# An antibody interface with a Pseudomonas DUF551 protein

The target is a DUF551 domain-containing protein from Pseudomonas. Its site consists mostly of loops rich in charged residues, beside a short aromatic stretch of strand.

Target sequence: MSDWIKCSERLPPIRQHVLAYRLGRKTNDGPFFAMTCGNEHRPWRYIDGDRCDITPTHWQPLPSPPTE

Starting antibody Fv: VH: QVQLVQSGAEVKKPGASVKVSCKASGYSFLLFGIHWVRQAPGQGLEWMGRIQVGFGITKYAPRLQDRVTMTRDTSTSTVYMELSSLRSEDTAVYYCARLILQTPRLMSVWGQGTTVTVSS VL: DVVMTQSPLSLPVTLGQPASISCKSSQSLVDDDGDNYLNWFQQRPGQSPRRLIYKGSDRDSGVPDRFSGSGSGTDFTLKISRVEAEDVGVYYCMQSFETPFTFGQGTRLEIK

Co-folded model of the target and the binder:
Amino acid sequence: MSDWIKCSERLPPIRQHVLAYRLGRKTNDGPFFAMTCGNEHRPWRYIDGDRCDITPTHWQPLPSPPTE
Amino acid sequence: QVQLVQSGAEVKKPGASVKVSCKASGYSFLLFGIHWVRQAPGQGLEWMGRIQVGFGITKYAPRLQDRVTMTRDTSTSTVYMELSSLRSEDTAVYYCARLILQTPRLMSVWGQGTTVTVSS
Amino acid sequence: DVVMTQSPLSLPVTLGQPASISCKSSQSLVDDDGDNYLNWFQQRPGQSPRRLIYKGSDRDSGVPDRFSGSGSGTDFTLKISRVEAEDVGVYYCMQSFETPFTFGQGTRLEIK
């Protein structure tokens, strides 16, 4: 909870895989895996490049991979 | 190594439902979407919809959205496509695919196809 | 829905000769960063489709360099510089700009 970043404060580095979340009025949508691209108006993509149909309000980095 | 393996052929009567499975292996199942595309005999390809697997986020083609449901079972790395109220024009080969649309260096992978025949 | 129109629908070609397939969309497929959301697929007889080209011109991994894609916006072309026997099949363009994703009608390539 305390490690969620507001999209209004900053976006992740382009193409970094993150957990994203849409904090909504009636329902919460997420979390889901996403990244940003260079698009000015619709920067959010799912990992496969599909445009997000749910615009995130928050994100957090994915944990580092395990060493084994 | 990336592989999508679909369930076997189905013969159905009009008005029935069909549920086709698509088992994924060789990649991080939760990170990618699975798309469904069908092909009627002698015809072209029709996109039906997709499921972003990790959290089950779906988008359906509008002309099918009243009849199609896509789900996943993360414990078996399997997605499902269910089409209800079948008609003869639903006779087709149904493919699942991990489509990698704009990201370099990742390959799109298709299942082998599942023939669904709807006959009276 | 974005309408994708391919031509020709049937393409007989002599082995070793070039082939060219046109795909036109009913709206622009270029986003605001300049990328084209246009893909080319090959379906060999009895097989599942496989992707050849994405972004209008980028070859997928493992696709021979005799396949090339060109065009932007609404007009796209797939070229095969020297057709081989293994190239027999149906070729589809597909837009991934907006859902529902839509395919062209397909172009059947045959060796004459």

All structures and binding changes described here are computed predictions, not measurements. Numbering is sequential along each chain, and residues without a heavy-chain or light-chain label belong to the target. Each variant is compared with its parent sequence, the best design up to that point.

## CDR-L3, CDR-H2 and the flanks of the site

The first replacement is light-chain F97E, in CDR-L3, where the phenylalanine hydrogen-bonds through its backbone to target R51. Following this change, the target is predicted to be bound better. The glutamate forms salt bridges with R45 and R51, suggesting that negative charge suits this basic patch. The replacement is carried forward.

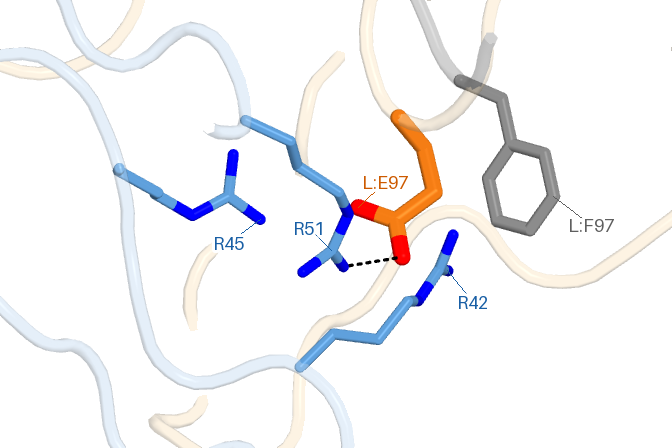
Light-chain F97E beside target R42, R45 and R51, with the old side chain gray, the new one orange and target residues blue. The close-ups each come from a single predicted structure, whose polar contacts are dashed; the text counts only contacts that most of the models share.

Light-chain E98R reverses the charge of the next residue, which only grazes target R42. It leaves the modelled interaction about as strong as before. The arginine finds no stable partner, consistent with a peripheral position, and the parent sequence stands.

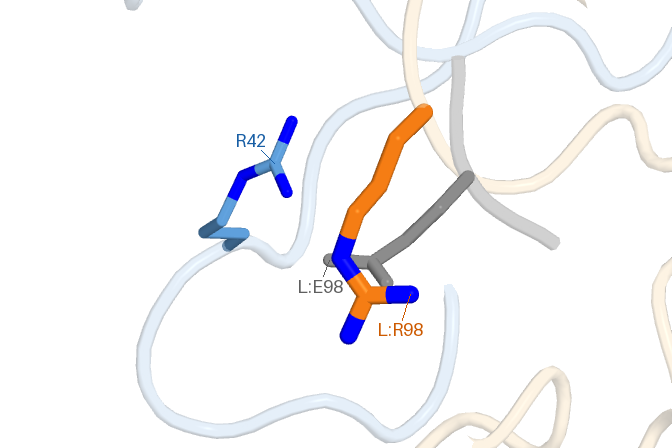
Light-chain E98R beside target R42.

Heavy-chain I57R replaces a CDR-H2 isoleucine resting against target D53. Predicted binding is up relative to the parent sequence. The arginine lies along D53 and I54 and forms a salt bridge with D53, so it probably supplies complementary charge without sacrificing packing. This variant becomes the parent sequence.

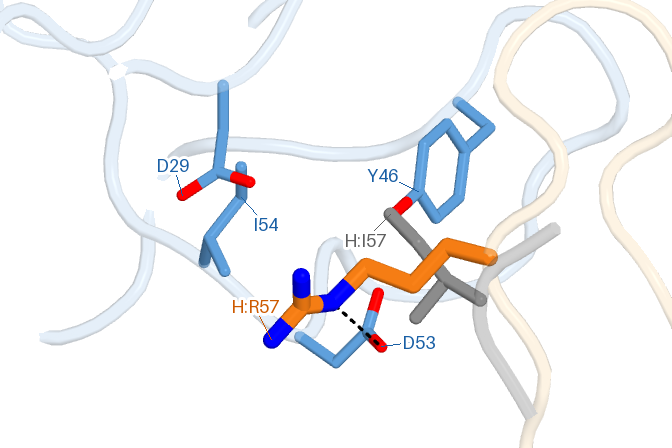
Heavy-chain I57R with target D29, Y46, D53 and I54.

Heavy-chain R57I and light-chain E97R together alter the arginine paired with target D53 and the glutamate paired with R45 and R51. Versus the parent sequence, this variant is expected to be the weaker binder. The isoleucine packs broadly but cannot form a salt bridge, while the new arginine sits near the like charges of R42 and R51. Both changes plausibly contribute, and neither is kept.

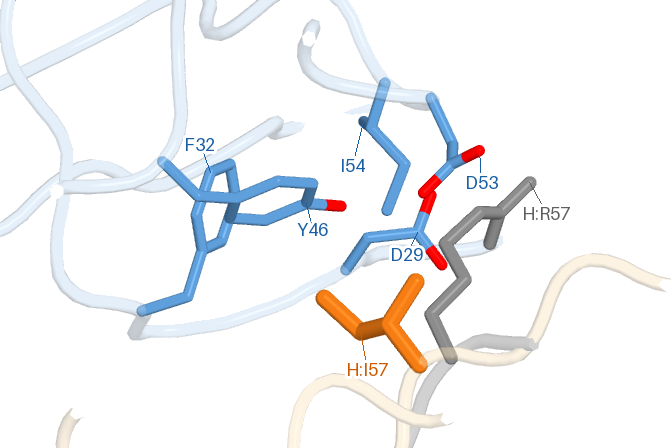
Heavy-chain R57I with target D29, F32, Y46, D53 and I54.

Heavy-chain F55I is combined with light-chain D32S. The CDR-H2 phenylalanine covers target D29, G30, F32, Y46 and I54, while the CDR-L1 aspartate touches N39 and hydrogen-bonds to the E40 backbone. With both replacements, computed binding goes up sharply. The isoleucine sits against F32 and Y46, and the serine against G38 and N39. Light-chain D33 exchanges its salt bridge with R15 for backbone hydrogen bonds to R15 and C37. Smaller side chains may let the loops settle more closely, although neither replacement can be credited alone. Both enter the parent sequence.

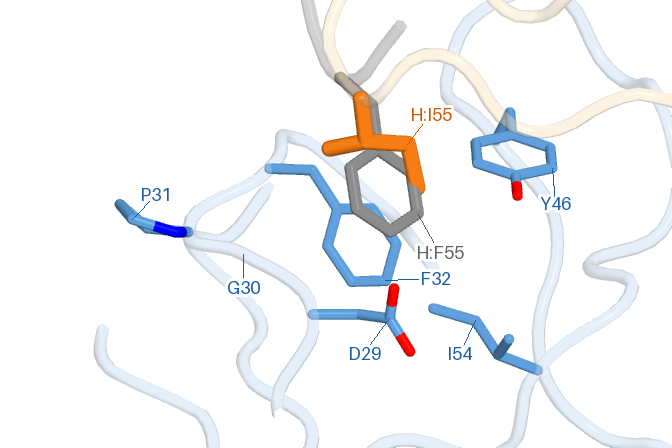
Heavy-chain F55I with target D29, G30, P31, F32, Y46 and I54.

Heavy-chain R57K and M107E change the arginine bridging target D29 and D53 and a CDR-H3 methionine with no lasting target contact. Predicted binding remains comparable. Lysine keeps the D29 salt bridge and the packing against D53 and I54, while the glutamate finds no partner. Either long, basic side chain may therefore serve at heavy-chain position 57, but the parent sequence is retained.

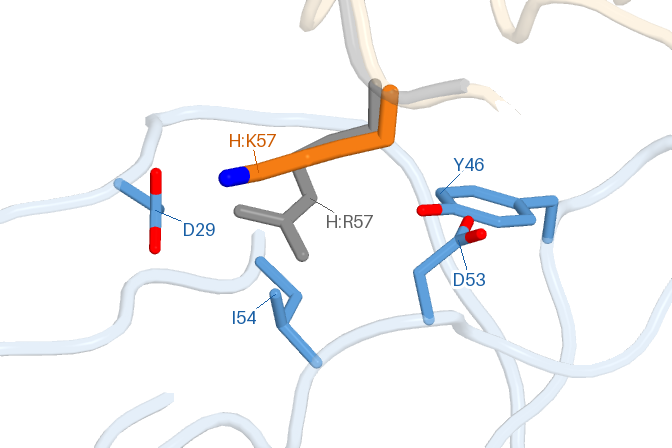
Heavy-chain R57K with target D29, Y46, D53 and I54.

## CDR-L1 and the heavy-chain loops

Light-chain Y37R replaces a tyrosine that lies against target R45 and hydrogen-bonds to it. After this change, the target is expected to be bound less well. The arginine reaches the G49 backbone but puts positive charge beside R45, and light-chain D31 loses its bonds to N39 and R51. Lost tyrosine contacts and repulsion are both plausible causes, and the variant is set aside.

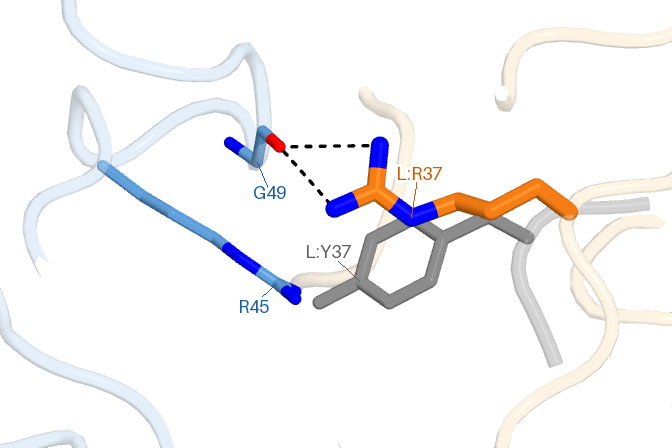
Light-chain Y37R beside target R45 and G49.

Heavy-chain Q102T shortens a CDR-H3 residue in glancing contact with target R15, M35, D48 and G49. The computed interaction is essentially unaffected. Threonine likewise skims M35, D48 and G49, suggesting that neither side chain contributes much. The parent sequence keeps its glutamine.

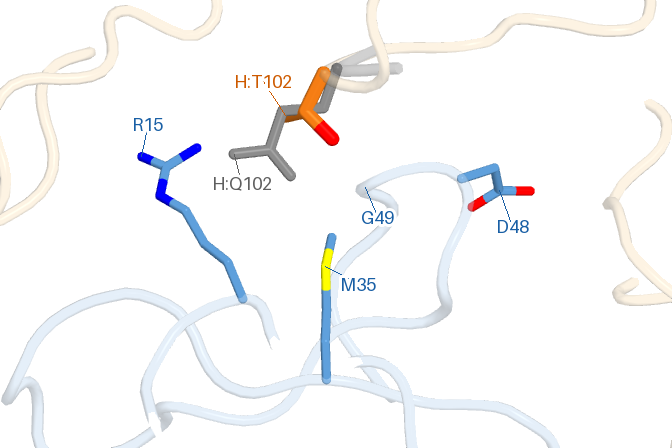
Heavy-chain Q102T with target R15, M35, D48 and G49.

Heavy-chain L31M and light-chain Y37Q replace a CDR-H1 leucine touching target F33 and the tyrosine that holds R45. Predicted binding is down, and the pair is dropped. Methionine keeps F33 and adds I47, but glutamine makes no persistent contact, and light-chain D31 again lets go of N39 and R51. The resemblance to light-chain Y37R points toward the missing tyrosine, though this variant does not isolate it.

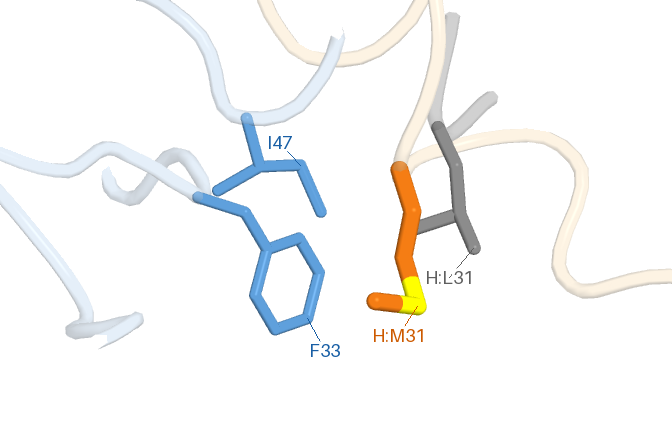
Heavy-chain L31M beside target F33 and I47.

Light-chain D31W replaces an aspartate that hydrogen-bonds to target N39 and forms salt bridges with R45 and R51. This variant is modelled as a weaker binder than the parent sequence and is not kept. Tryptophan spreads over M35, C37, P43 and R45, while some heavy-chain contacts with D48 and D50 disappear. Added nonpolar surface apparently fails to compensate for the lost charge pairing.

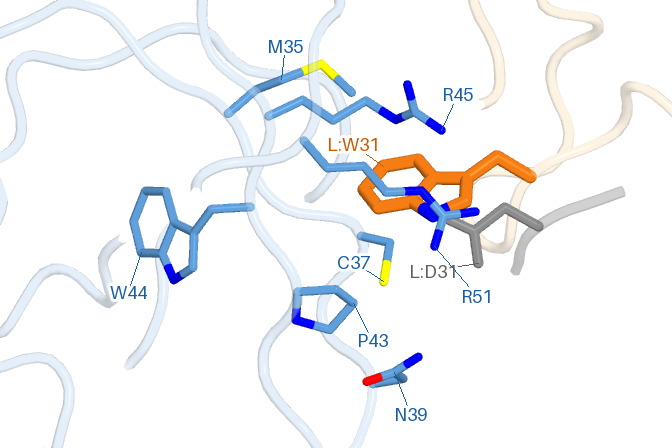
Light-chain D31W with target M35, C37, N39, P43, W44, R45 and R51.

## The acidic loop and its surroundings

Heavy-chain R50H and I55T alter the CDR-H2 arginine paired with target D50 and D53 and the isoleucine against F32 and Y46. With these replacements, predicted binding falls steeply. Histidine offers only a hydrogen bond to D50, threonine touches D29 and F32, and CDR-H1 loses contacts with D48. The missing salt bridges and a more polar side chain at the aromatic patch could each matter. Neither replacement is retained.

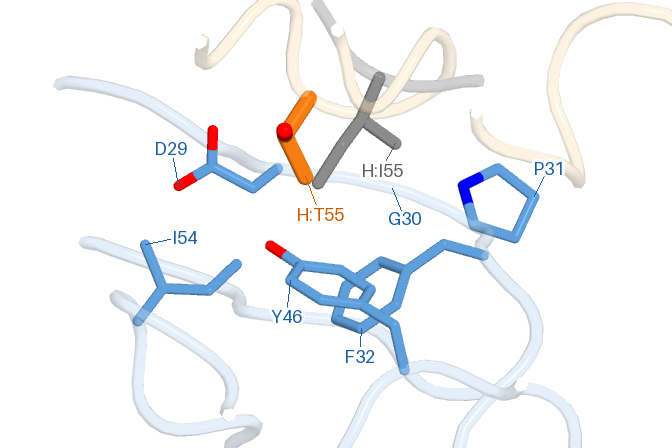
Heavy-chain I55T with target D29, G30, P31, F32, Y46 and I54.

Light-chain T99S and F101W, both in CDR-L3, replace a threonine without a stable target contact and a phenylalanine that brushes D50. Modelled binding deteriorates, so the parent sequence stands. Tryptophan presses against D48 and D50 and hydrogen-bonds to D50, which the serine just reaches. However, heavy-chain F32 and G33 lose D48, and heavy-chain Q52 loses D50. The larger ring may disturb the heavy chain's fit, although its effect cannot be separated from the serine's.

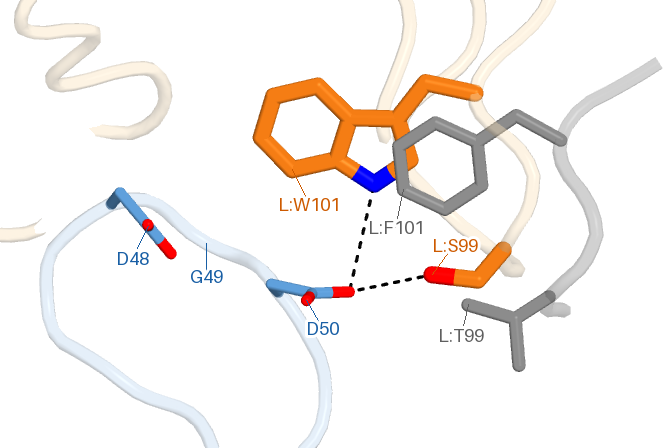
Light-chain F101W and T99S with target D48, G49 and D50.

Heavy-chain L31I substitutes an isomer for the leucine against target F33. The target is predicted to be bound about as well as before. Isoleucine keeps F33 and adds I47, suggesting some latitude in hydrophobic shape here. The leucine stays in the parent sequence.

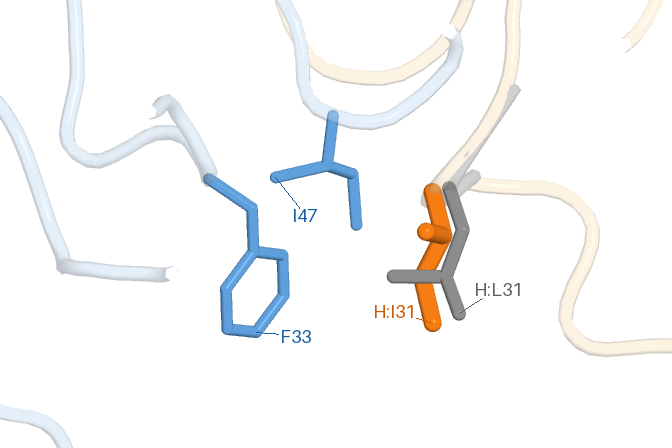
Heavy-chain L31I beside target F33 and I47.

Heavy-chain T103N replaces a CDR-H3 threonine hydrogen-bonded to the backbone of target I47. It leaves computed binding much as it was and is not adopted. Asparagine holds no regular contact, and some heavy-chain contacts with D29, D48 and D50 also lapse. The contacts do not explain why these losses are tolerated.

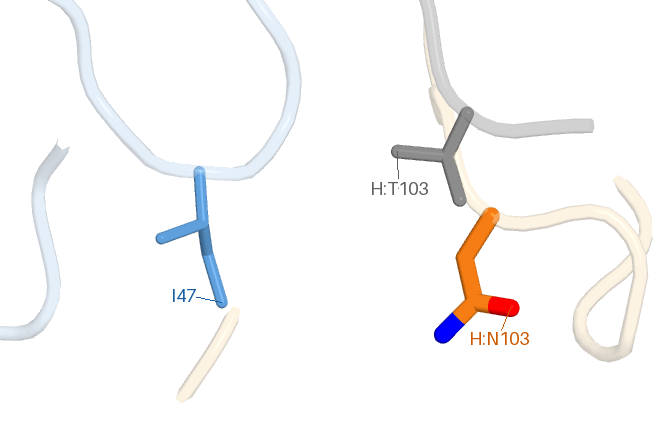
Heavy-chain T103N beside target I47.

Heavy-chain R50I and light-chain S32Y change the arginine bridging target D50 and D53 and the serine against G38 and N39. Predicted binding is far below that of the parent sequence, and both are discarded. Isoleucine touches D50 without balancing its charge, while tyrosine keeps the serine's partners. A new salt bridge from heavy-chain K59 to D50 seems insufficient. Both variants lacking heavy-chain R50 fare very poorly, which implicates that arginine, though each carries another replacement.

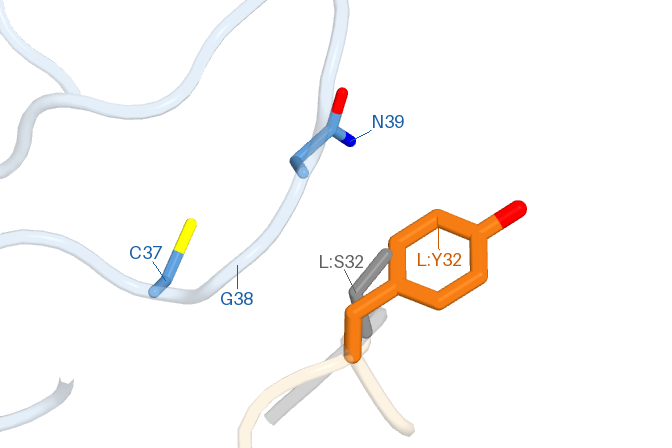
Light-chain S32Y with target C37, G38 and N39.

Heavy-chain L99E replaces a CDR-H3 leucine in marginal contact with target D48. Versus the parent sequence, this is expected to be a much weaker binder, and it is not kept. The complex cannot be modelled reliably, so its contacts are unknown. One possible cause is repulsion between the new carboxylate and D48 and D50.

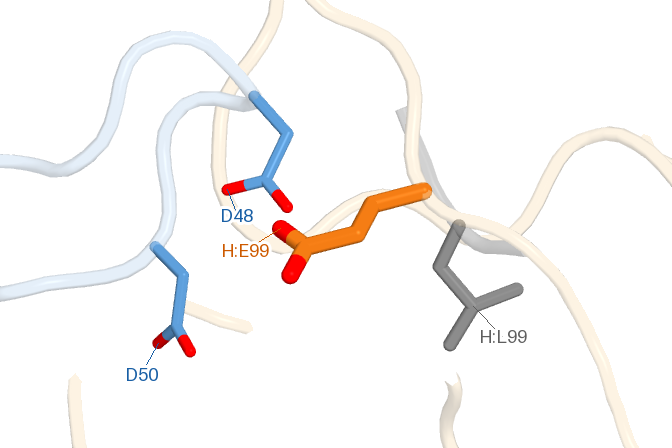
Heavy-chain L99E, laid onto the pose of the parent sequence, with target D48 and D50.

Heavy-chain T58N changes a CDR-H2 threonine that scarcely reaches target D53. With asparagine here, predicted binding holds steady. The new side chain is just as loosely engaged, which probably explains the tolerance, and the parent sequence is unchanged.

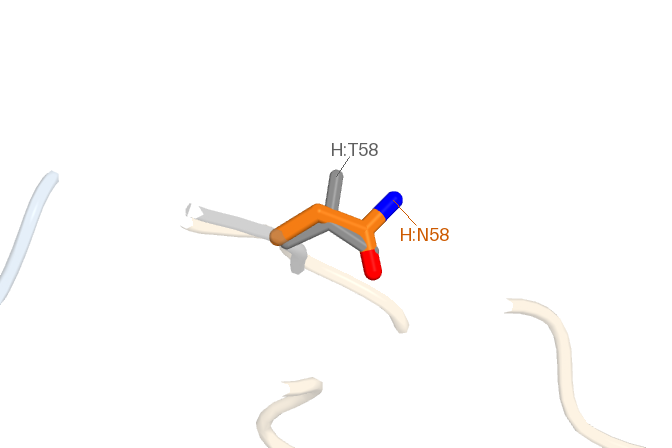
Heavy-chain T58N, with no target residue near enough to be drawn.

Heavy-chain F32K replaces a CDR-H1 phenylalanine lying against target I47 and D48. Computed binding declines, and the phenylalanine is retained. Lysine makes only faint contact with either residue and forms no salt bridge with D48. The ring's packing appears more useful here than a nominally complementary charge.

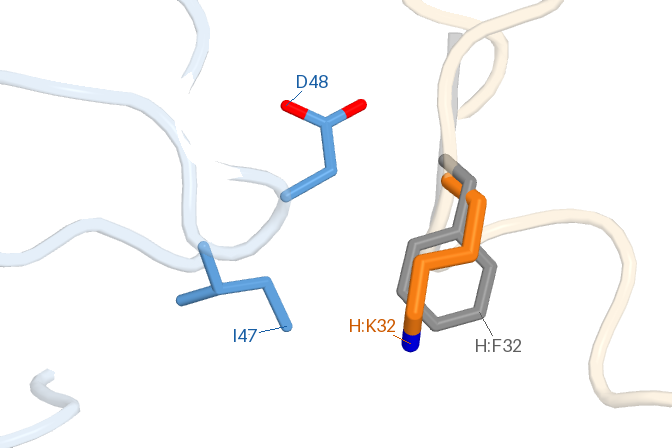
Heavy-chain F32K beside target I47 and D48.

## The interface as a whole

The best design carries heavy-chain F55I and I57R with light-chain D32S and F97E. It is predicted to bind far better than the starting Fv, and its interface is modelled with confidence.

Final sequence: VH: QVQLVQSGAEVKKPGASVKVSCKASGYSFLLFGIHWVRQAPGQGLEWMGRIQVGIGRTKYAPRLQDRVTMTRDTSTSTVYMELSSLRSEDTAVYYCARLILQTPRLMSVWGQGTTVTVSS VL: DVVMTQSPLSLPVTLGQPASISCKSSQSLVDSDGDNYLNWFQQRPGQSPRRLIYKGSDRDSGVPDRFSGSGSGTDFTLKISRVEAEDVGVYYCMQSEETPFTFGQGTRLEIK

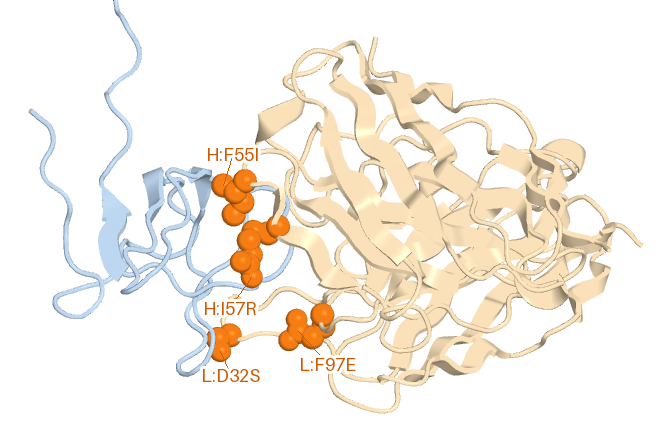
The final complex, with the target pale blue, the binder pale orange and side chains that differ from the start as orange spheres.

The predictions favor a binder that matches the target's charges locally. Heavy-chain R50 faces target D50 and D53, supported by arginine, or perhaps lysine, at heavy-chain position 57. Target R45 and R51 are best met by acidic side chains at light-chain positions 31 and 97, together with light-chain Y37. Around these pairs, the favored design has aliphatic residues at heavy-chain positions 31 and 55 against the target's aromatic patch, phenylalanine at heavy-chain position 32, and a small residue at light-chain position 32. The preferences at heavy-chain positions 50 and 55 and light-chain position 32 rest on paired replacements only.

The predictions disfavor positive charge beside the target's arginines, an acid at heavy-chain position 99, and loss of the rings at heavy-chain F32 or light-chain Y37. They also disfavor bulky replacements that gain contacts of their own while loosening the heavy chain's hold on target D48 and D50.